Side-chain recognition between a minibinder and a RelE/ParE family toxin

The target was a type II toxin-antitoxin system RelE/ParE family toxin from Endozoicomonas, or possibly one domain of it: MGSVMSANYTVRQKAQEDVASIWLYTAGQWGEEQADRYLKKIRDKFEWLADNPRAGQRRKDIDPDIYGTPVGIHLILYDVIDEQPDIIAVIHQSSDVKNWLKAR

The starting design was a helical minibinder of 93 residues: MKLSKKDRRALRPWLKIIEHALDKIEEEVGEDVSEEEYDERLFRYAYANARVFMFLAGVTDPDPIMKAAEKRLDRVIAKRRAARAASSSASAQ

A model of the two together, with the target as the first chain:
């Protein structure tokens, strides 16, 4: 049952806050229309992951169950629970993942 | 703009998100900024959280809900500012 009709995923509160910070920064730099477009890009990637939950790069260097996949200049970190992605964080690609783990 | 009863019921989960966002950002903002700048930072952060939540939840017409959320956010921030002022003047310094 690969790419079926509906996308099923969850977004943890920390990941929602990450996306909110991205929206706020982008809106301040380029206006709200651009921030909404980038937000749509992020949401489209979440929906794509729902259809392709194991398509991200396994991040065993971080945690055995974590995957990463890029969107724009950010990295989506997620695990797969019951064949559905559970979005943990959305961080800058330049961010040190070890520091992210300590801050969590 | 008048918010329907259906929209007010849908707003409640987003108001909880706003209150959590305010608690979070207050831990991060230093106390050397003016009260006006402090409140502006609180507003902008909570607004962004509410907007993103609605977008991720698939809300198709967010503007009326965001306007109601802005009014509620203004009231919450004003109440928090008044509580800070009352605590500062009433407590030992």
């Amino acid at each position: 049952m690969g790419s079926v009709m509906s996308a099923n995923y969850t977004v943890r509160q920390k990941a929602q806050e990450d996306v909110a910070s991205i929206w706020l920064y982008t809106a301040g730099q380029w206006g709200e229309e651009q921030a909404d477009r980038y937000l749509k890009k992020i949401r489209d990637k979440f929906e794509w992951l729902a259809d392709n939950p194991r398509a991200g790069q396994r991040r065993k260097d971080i945690d055995p169950d974590i995957y990463g996949t890029p969107v724009g200049i950010h990295l989506i970190l997620y695990d797969v629970i019951d064949e559905q992605p559970d979005i943990i964080a959305v961080i800058h690609q330049s961010s040190d993942v070890k520091n992210w783990l300590k801050a969590r | 703009m008048k918010l329907s009863k259906k929209d007010r019921r849908a707003l409640r989960p987003w108001l909880k998100i706003i209150e959590h966002a305010l608690d979070k950002i207050e831990e991060e903002v230093g106390e050397d900024v003016s009260e006006e700048e402090y409140d502006e930072r609180l507003f902008r952060y909570a607004y962004a959280n509410a907007r993103v939540f609605m977008f991720l939840a698939g809300v198709t017409d967010p503007d009326p809900i965001m306007k109601a959320a802005e009014k509620r956010l203004d009231r919450v921030i004003a109440k928090r500012r008044a509580a800070r002022a009352a605590s500062s003047s009433a407590s030992a310094q």

The site lay on a helical face of the toxin, formed by Gln16, Val19, Ala20, Trp23 and Leu24 together with Asp36, Leu39, Lys40, Arg43 and Phe46. The binder met it with its second helix, from Tyr47 to Leu56. All structures and outcomes described here are computational predictions, and none was measured. Each mutant was built from, and compared with, the best design up to that point, called the parent.

The first mutant had arginine in place of Glu40, in the binder's second helix, and phenylalanine in place of Arg80, in its third. Neither original residue made steady contact with the toxin. The modelled interface deteriorated. The new side chains also stayed clear of the target, and although the binder's Lys16 now touched the toxin's Met1, the contacts did not explain the decline.

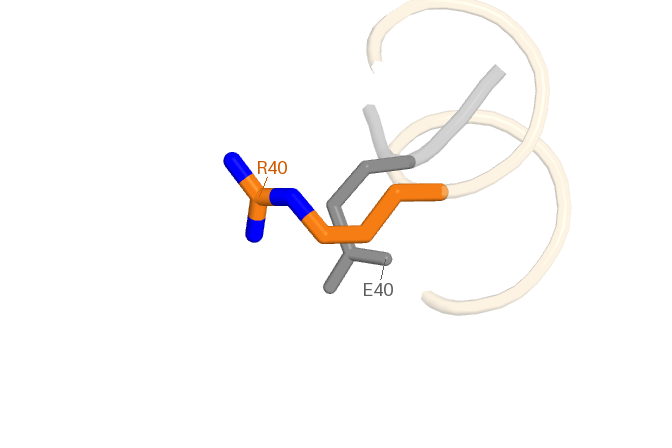
Arginine in place of binder Glu40, with no target residue near enough to draw; close-ups show the old side chain in gray, the new in orange and target residues in blue. Dashes in these pictures mark polar contacts in a single prediction; a bond that most other predictions lack is treated as absent in the text.

Lysine was next put in place of Arg75, a third-helix residue with no lasting hold on the target. Predicted binding was essentially unchanged, and the parent was retained. The lysine made no steady contact either, and it preserved the positive charge.

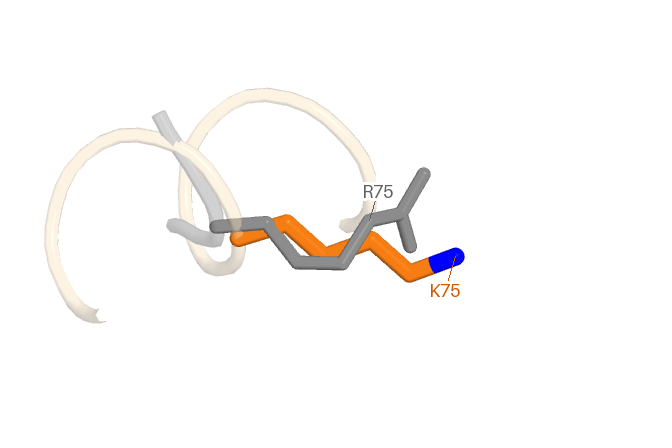
Lysine in place of binder Arg75, with no target residue near enough to draw.

Another mutant combined arginine in place of Lys24, in the first helix, with valine in place of Phe55, in the second. Lys24 had only grazed the toxin's Glu17, whereas Phe55 had rested against its Leu39, Lys40 and Arg43, with a backbone hydrogen bond to the last. This design was expected to be a stronger binder and became the parent. Arg24 lay against Glu17 and formed a salt bridge with it, Val55 kept only the contact with Leu39, and the binder's Asn49 gained a hydrogen bond to the toxin's Gln16. Arginine's longer reach probably suited the carboxylate, but the two mutations could not be credited separately.

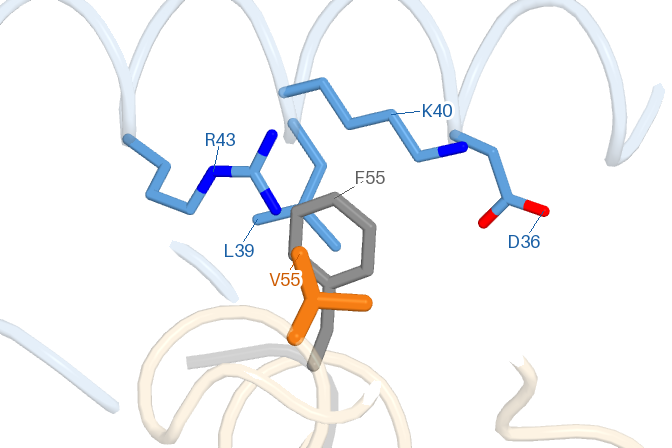
Valine in place of binder Phe55, beside target Asp36, Leu39, Lys40 and Arg43.

Phenylalanine was then introduced in place of the binder's Ala48, whose methyl group sat against the toxin's Ala20 and Trp23. The modelled interface deteriorated sharply, and the binder could no longer be placed reliably. Alanine allows helices to approach closely, and there was probably no room between them for a ring.

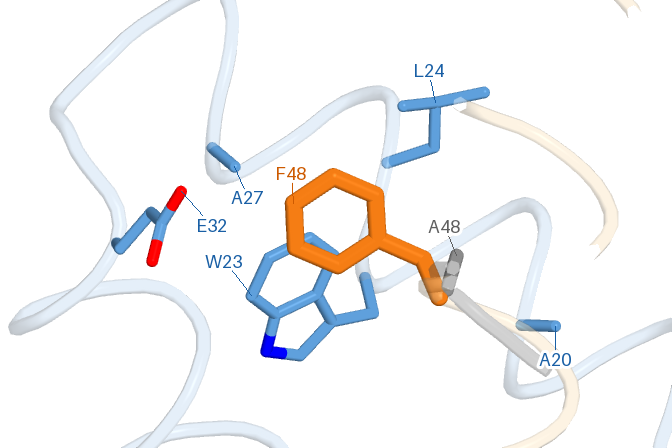
Phenylalanine in place of binder Ala48, overlaid on the parent's pose near target Ala20, Trp23 and Leu24.

One helical turn along, leucine was tried in place of Val52, which nestled among the toxin's Val19, Ala20, Trp23 and Leu39. The mutant was expected to be a far weaker binder, with no dependable pose. Both side chains are hydrophobic, so the likely difficulty was shape: leucine is longer and branches farther from the backbone.

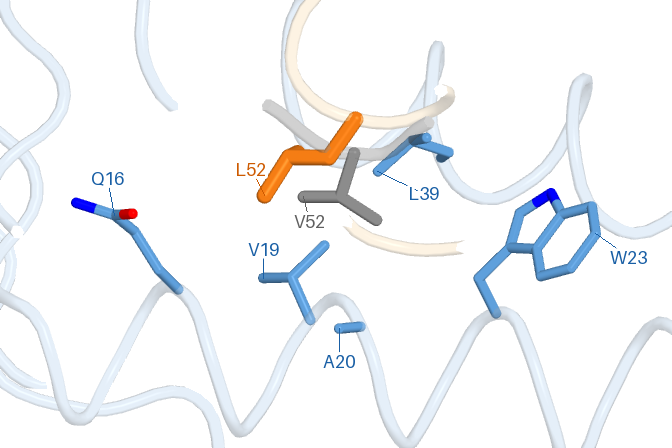
Leucine in place of binder Val52, among target Gln16, Val19, Ala20, Trp23 and Leu39.

A double mutant carried arginine in place of Tyr47 and glutamate in place of Leu56. The tyrosine had leaned on the toxin's Trp23, and the leucine on its Arg43 and Phe46. Predicted binding fell steeply, leaving the binder's position uncertain. Both mutations put charge where uncharged side chains had packed, and burying glutamate near Phe46 could have been costly even with Arg43 close by. Either or both may have been responsible.

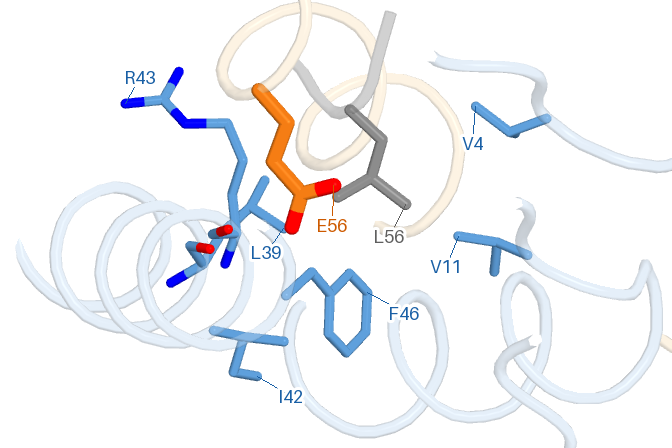
Glutamate in place of binder Leu56, overlaid on the parent's pose near target Leu39, Ile42, Arg43 and Phe46.

Arginine in place of Tyr45 was paired with isoleucine in place of Ala48. Tyr45 had brushed the toxin's Glu17, Ser21 and Leu24, while Ala48 had faced its Ala20 and Trp23. The modelled interface deteriorated severely, and no trustworthy complex emerged. Crowding at position 48 would agree with the phenylalanine result, although the arginine may have contributed.

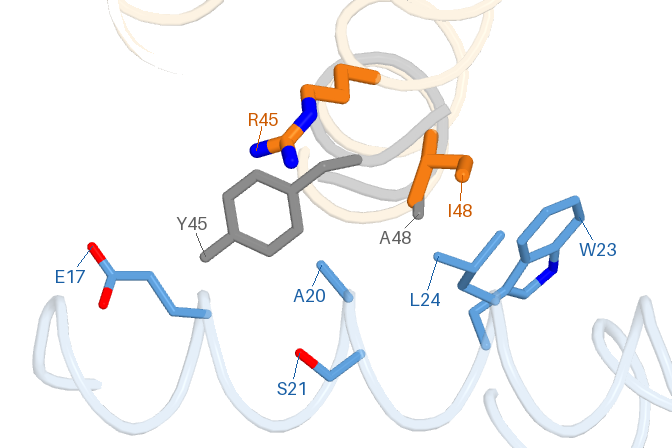
Isoleucine in place of binder Ala48 and arginine in place of Tyr45, near target Glu17, Ala20, Ser21, Trp23 and Leu24.

The next mutant had glutamine in place of Asn49 and phenylalanine in place of Val55. Asn49 had hydrogen-bonded to the toxin's Gln16 and touched its Ala20, and Val55 had touched its Leu39. The result was expected to be a weaker binder. Gln49 stayed against Ala20 but lost the hydrogen bond, perhaps because the extra methylene displaced its amide. Phe55 recovered its original contacts with Lys40 and Arg43, while the binder's Leu56 lost touch with Arg43. The ring may have competed with its neighbour, though neither mutation was tested alone.

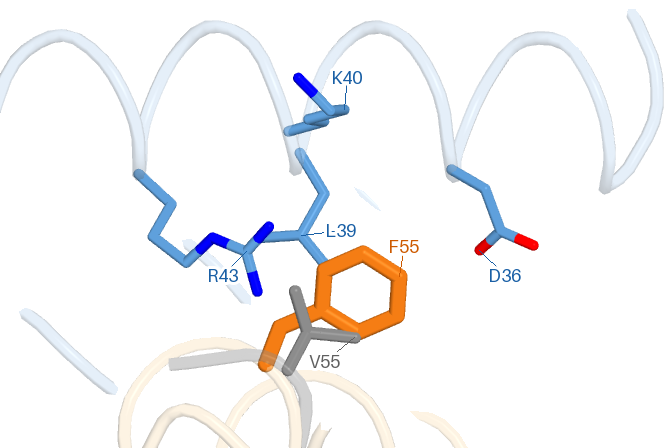
Phenylalanine in place of binder Val55, beside target Asp36, Leu39, Lys40 and Arg43.

Glutamine was placed at the position of the binder's Arg51, which lay along the toxin's Trp23 and formed a salt bridge with its Asp36. The modelled interface deteriorated. Gln51 hydrogen-bonded to Asp36 but no longer covered Trp23, and the binder's Val52 also lost that ring. A shorter, neutral side chain apparently could not supply both the charge pairing and the packing.

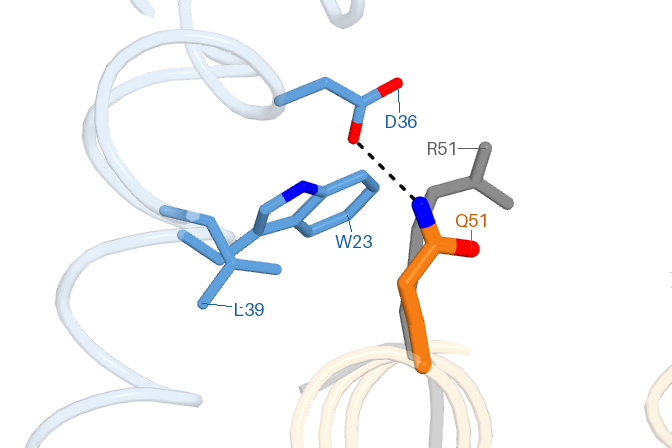
Glutamine in place of binder Arg51, near target Trp23, Asp36 and Leu39.

Isoleucine in place of Tyr47 altered another of the binder's contacts with the toxin's Trp23. This mutant was expected to bind more weakly than the parent. Ile47 found no steady partner, the binder's Val52 parted from Trp23, and its Asn49 lost the hydrogen bond to Gln16. Hydrophobicity alone seemed insufficient; tyrosine's long, flat side chain probably reached the indole and helped seat the helix.

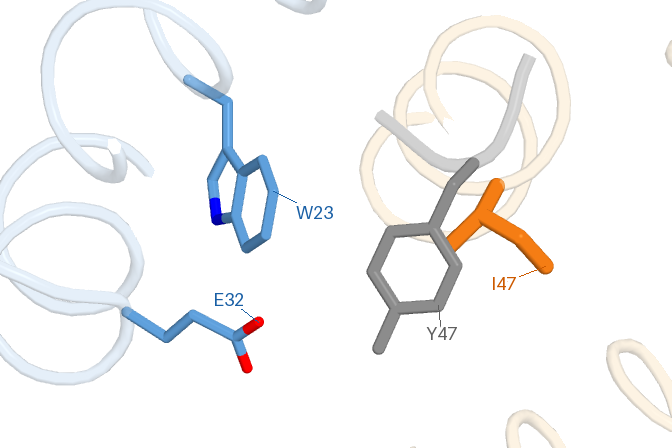
Isoleucine in place of binder Tyr47, near target Trp23 and Glu32.

Tyrosine in place of Ala48 was then combined with lysine in place of Arg51. The alanine had contacted the toxin's Ala20 and Trp23, and the arginine its Trp23 and Asp36. A far weaker binder was predicted, without a credible pose. Lysine preserved the charge, whereas tyrosine added bulk where phenylalanine and isoleucine had accompanied similar losses, making it the likelier cause.

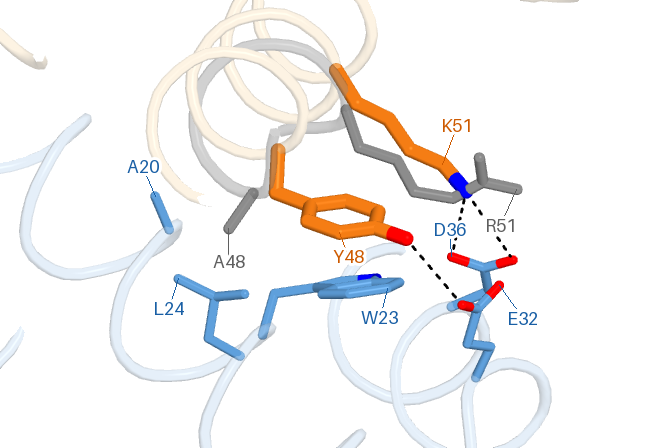
Tyrosine in place of binder Ala48 and lysine in place of Arg51, near target Ala20, Trp23, Leu24, Glu32 and Asp36.

Alanine in place of Leu56 shortened the binder side chain that met the toxin's Arg43 and Phe46. The modelled interface deteriorated drastically, and the binder had no well-defined position. A methyl group presumably left this hydrophobic patch unfilled. Losing the leucine could thus also have sufficed to explain the earlier mutant containing Glu56.

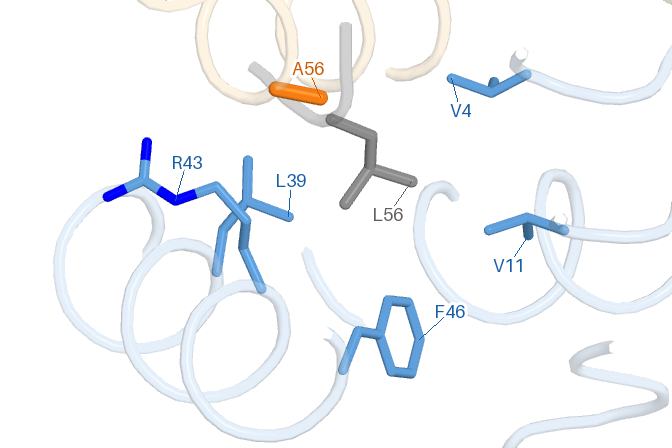
Alanine in place of binder Leu56, near target Val4, Val11, Leu39, Arg43 and Phe46.

Lysine in place of Arg51, the binder's partner for the toxin's Trp23 and Asp36, was next examined by itself. The modelled interface improved, and this mutant became the parent. Lys51 kept both interactions and added a salt bridge to the toxin's Glu32. Its flexible chain could probably lie along the indole while bringing a compact charge near the acidic residues. The result also pointed to Tyr48 as the source of the loss when the two were combined.

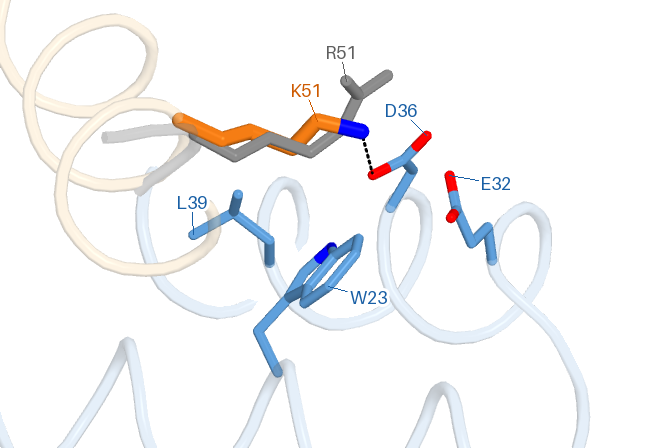
Lysine in place of binder Arg51, near target Trp23, Glu32, Asp36 and Leu39.

A further mutant had glutamate in place of His20, in the first helix, and threonine in place of Val52. His20 had touched the toxin's Gln13, and in this parent Val52 contacted its Gln16, Val19, Ala20 and Leu39. The design was expected to be a stronger binder, and both mutations were carried forward. Glu20 remained against Gln13, while Thr52 hydrogen-bonded to Gln16 and packed against Val19, Ala20, Trp23 and Leu39. The binder's Tyr45 left the toxin's Leu24 to pack and hydrogen-bond with Glu17, and its Leu56 reached Val19. Unlike leucine, threonine keeps valine's size and branching, and its hydroxyl plausibly suited the pocket's polar edge, although Glu20 may have shared in the gain.

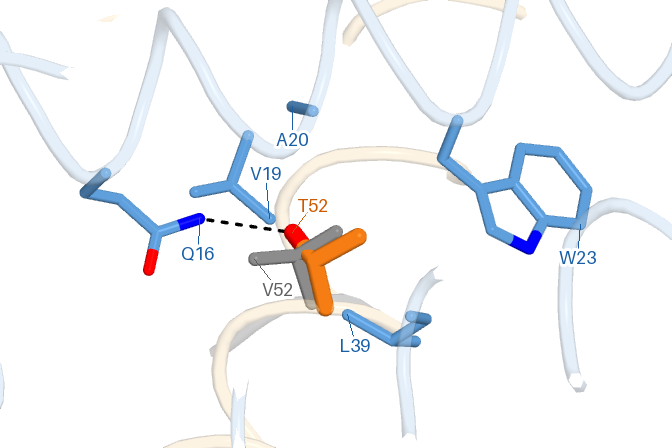
Threonine in place of binder Val52, among target Gln16, Val19, Ala20, Trp23 and Leu39.

Arginine in place of Lys51 was paired with tyrosine in place of Phe53. In this parent the lysine engaged the toxin's Trp23 and Asp36, and the phenylalanine its Val4. The modelled interface deteriorated greatly. Arg51 held the same partners, and Tyr53 touched Gln16 as well as Val4, but the first helix lost contacts: the binder's Ile17 parted from the toxin's Gln13 and Gln16, and its Glu20 from Gln13. The added hydroxyl may have disturbed that helix, though the return to arginine probably also cost something.

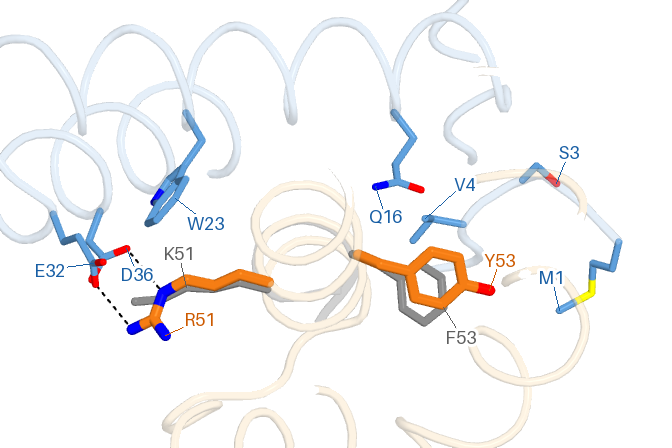
Arginine in place of binder Lys51 and tyrosine in place of Phe53, near target Val4, Gln16, Trp23, Glu32 and Asp36.

Glutamine was tried in place of the binder's Ala57, which lay just within reach of the toxin's Val4. This mutant was expected to be a weaker binder. Gln57 merely skimmed the toxin's Met5 and Ser6, while the binder's Ile17 lost its packing with Gln16 and its Tyr45 lost its hold on Glu17. The larger side chain may have shifted the binder slightly without gaining a useful partner.

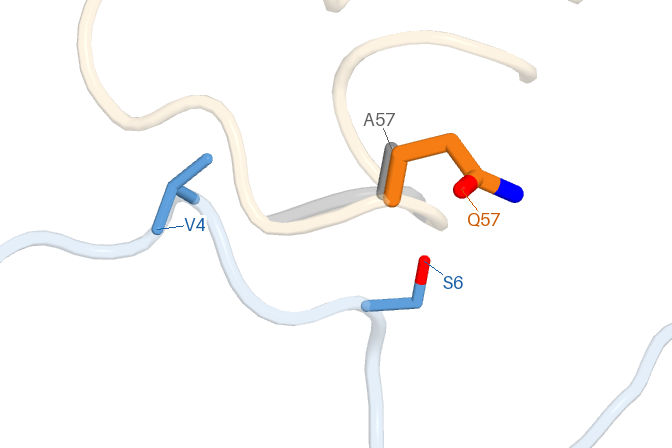
Glutamine in place of binder Ala57, near target Val4 and Ser6.

The best design overall therefore differed from the start by Glu20, Arg24, Lys51, Thr52 and Val55. It was expected to be a far stronger binder than the starting design, and its interface was modelled with confidence.

Its sequence was: MKLSKKDRRALRPWLKIIEEALDRIEEEVGEDVSEEEYDERLFRYAYANAKTFMVLAGVTDPDPIMKAAEKRLDRVIAKRRAARAASSSASAQ

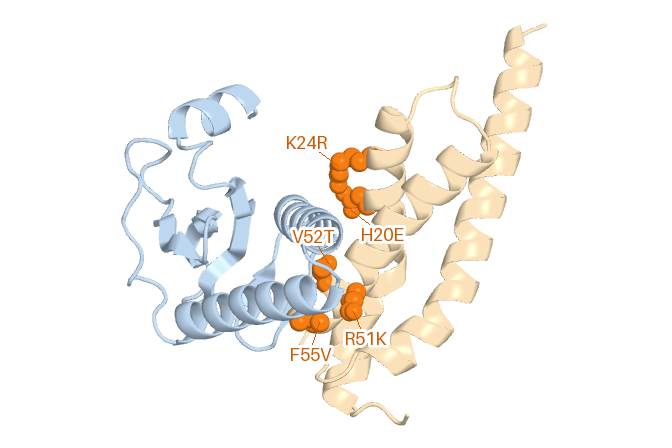
The final complex, with the target in pale blue, the binder in pale orange and the side chains that differ from the start as orange spheres.

The predictions favored a closely fitted second helix in the binder. Position 48 called for a side chain as small as alanine against the toxin's Ala20 and Trp23, position 52 for a compact, branched residue such as threonine or valine, and position 56 for leucine's hydrophobic bulk against Val19, Arg43 and Phe46. The toxin's Trp23 was best served by tyrosine at binder position 47 and a long cation at 51, preferably lysine, which also paired with Asp36. Around this core, the favored designs offered Asn49 and Thr52 to the toxin's Gln16, Arg24 and Tyr45 to its Glu17, Ile17 and Glu20 to its Gln13, and Val55 to its Leu39, although these contributions were not isolated.

The changes to avoid, according to the predictions, were enlarging position 48 or 52, shortening Leu56, and removing the ring at 47 or the charge at 51. Glutamine at 57 was also disfavored, as, less certainly, were tyrosine at 53 and charge at 56. Added contacts at one position did not ensure a better modelled interface when neighbouring residues lost theirs.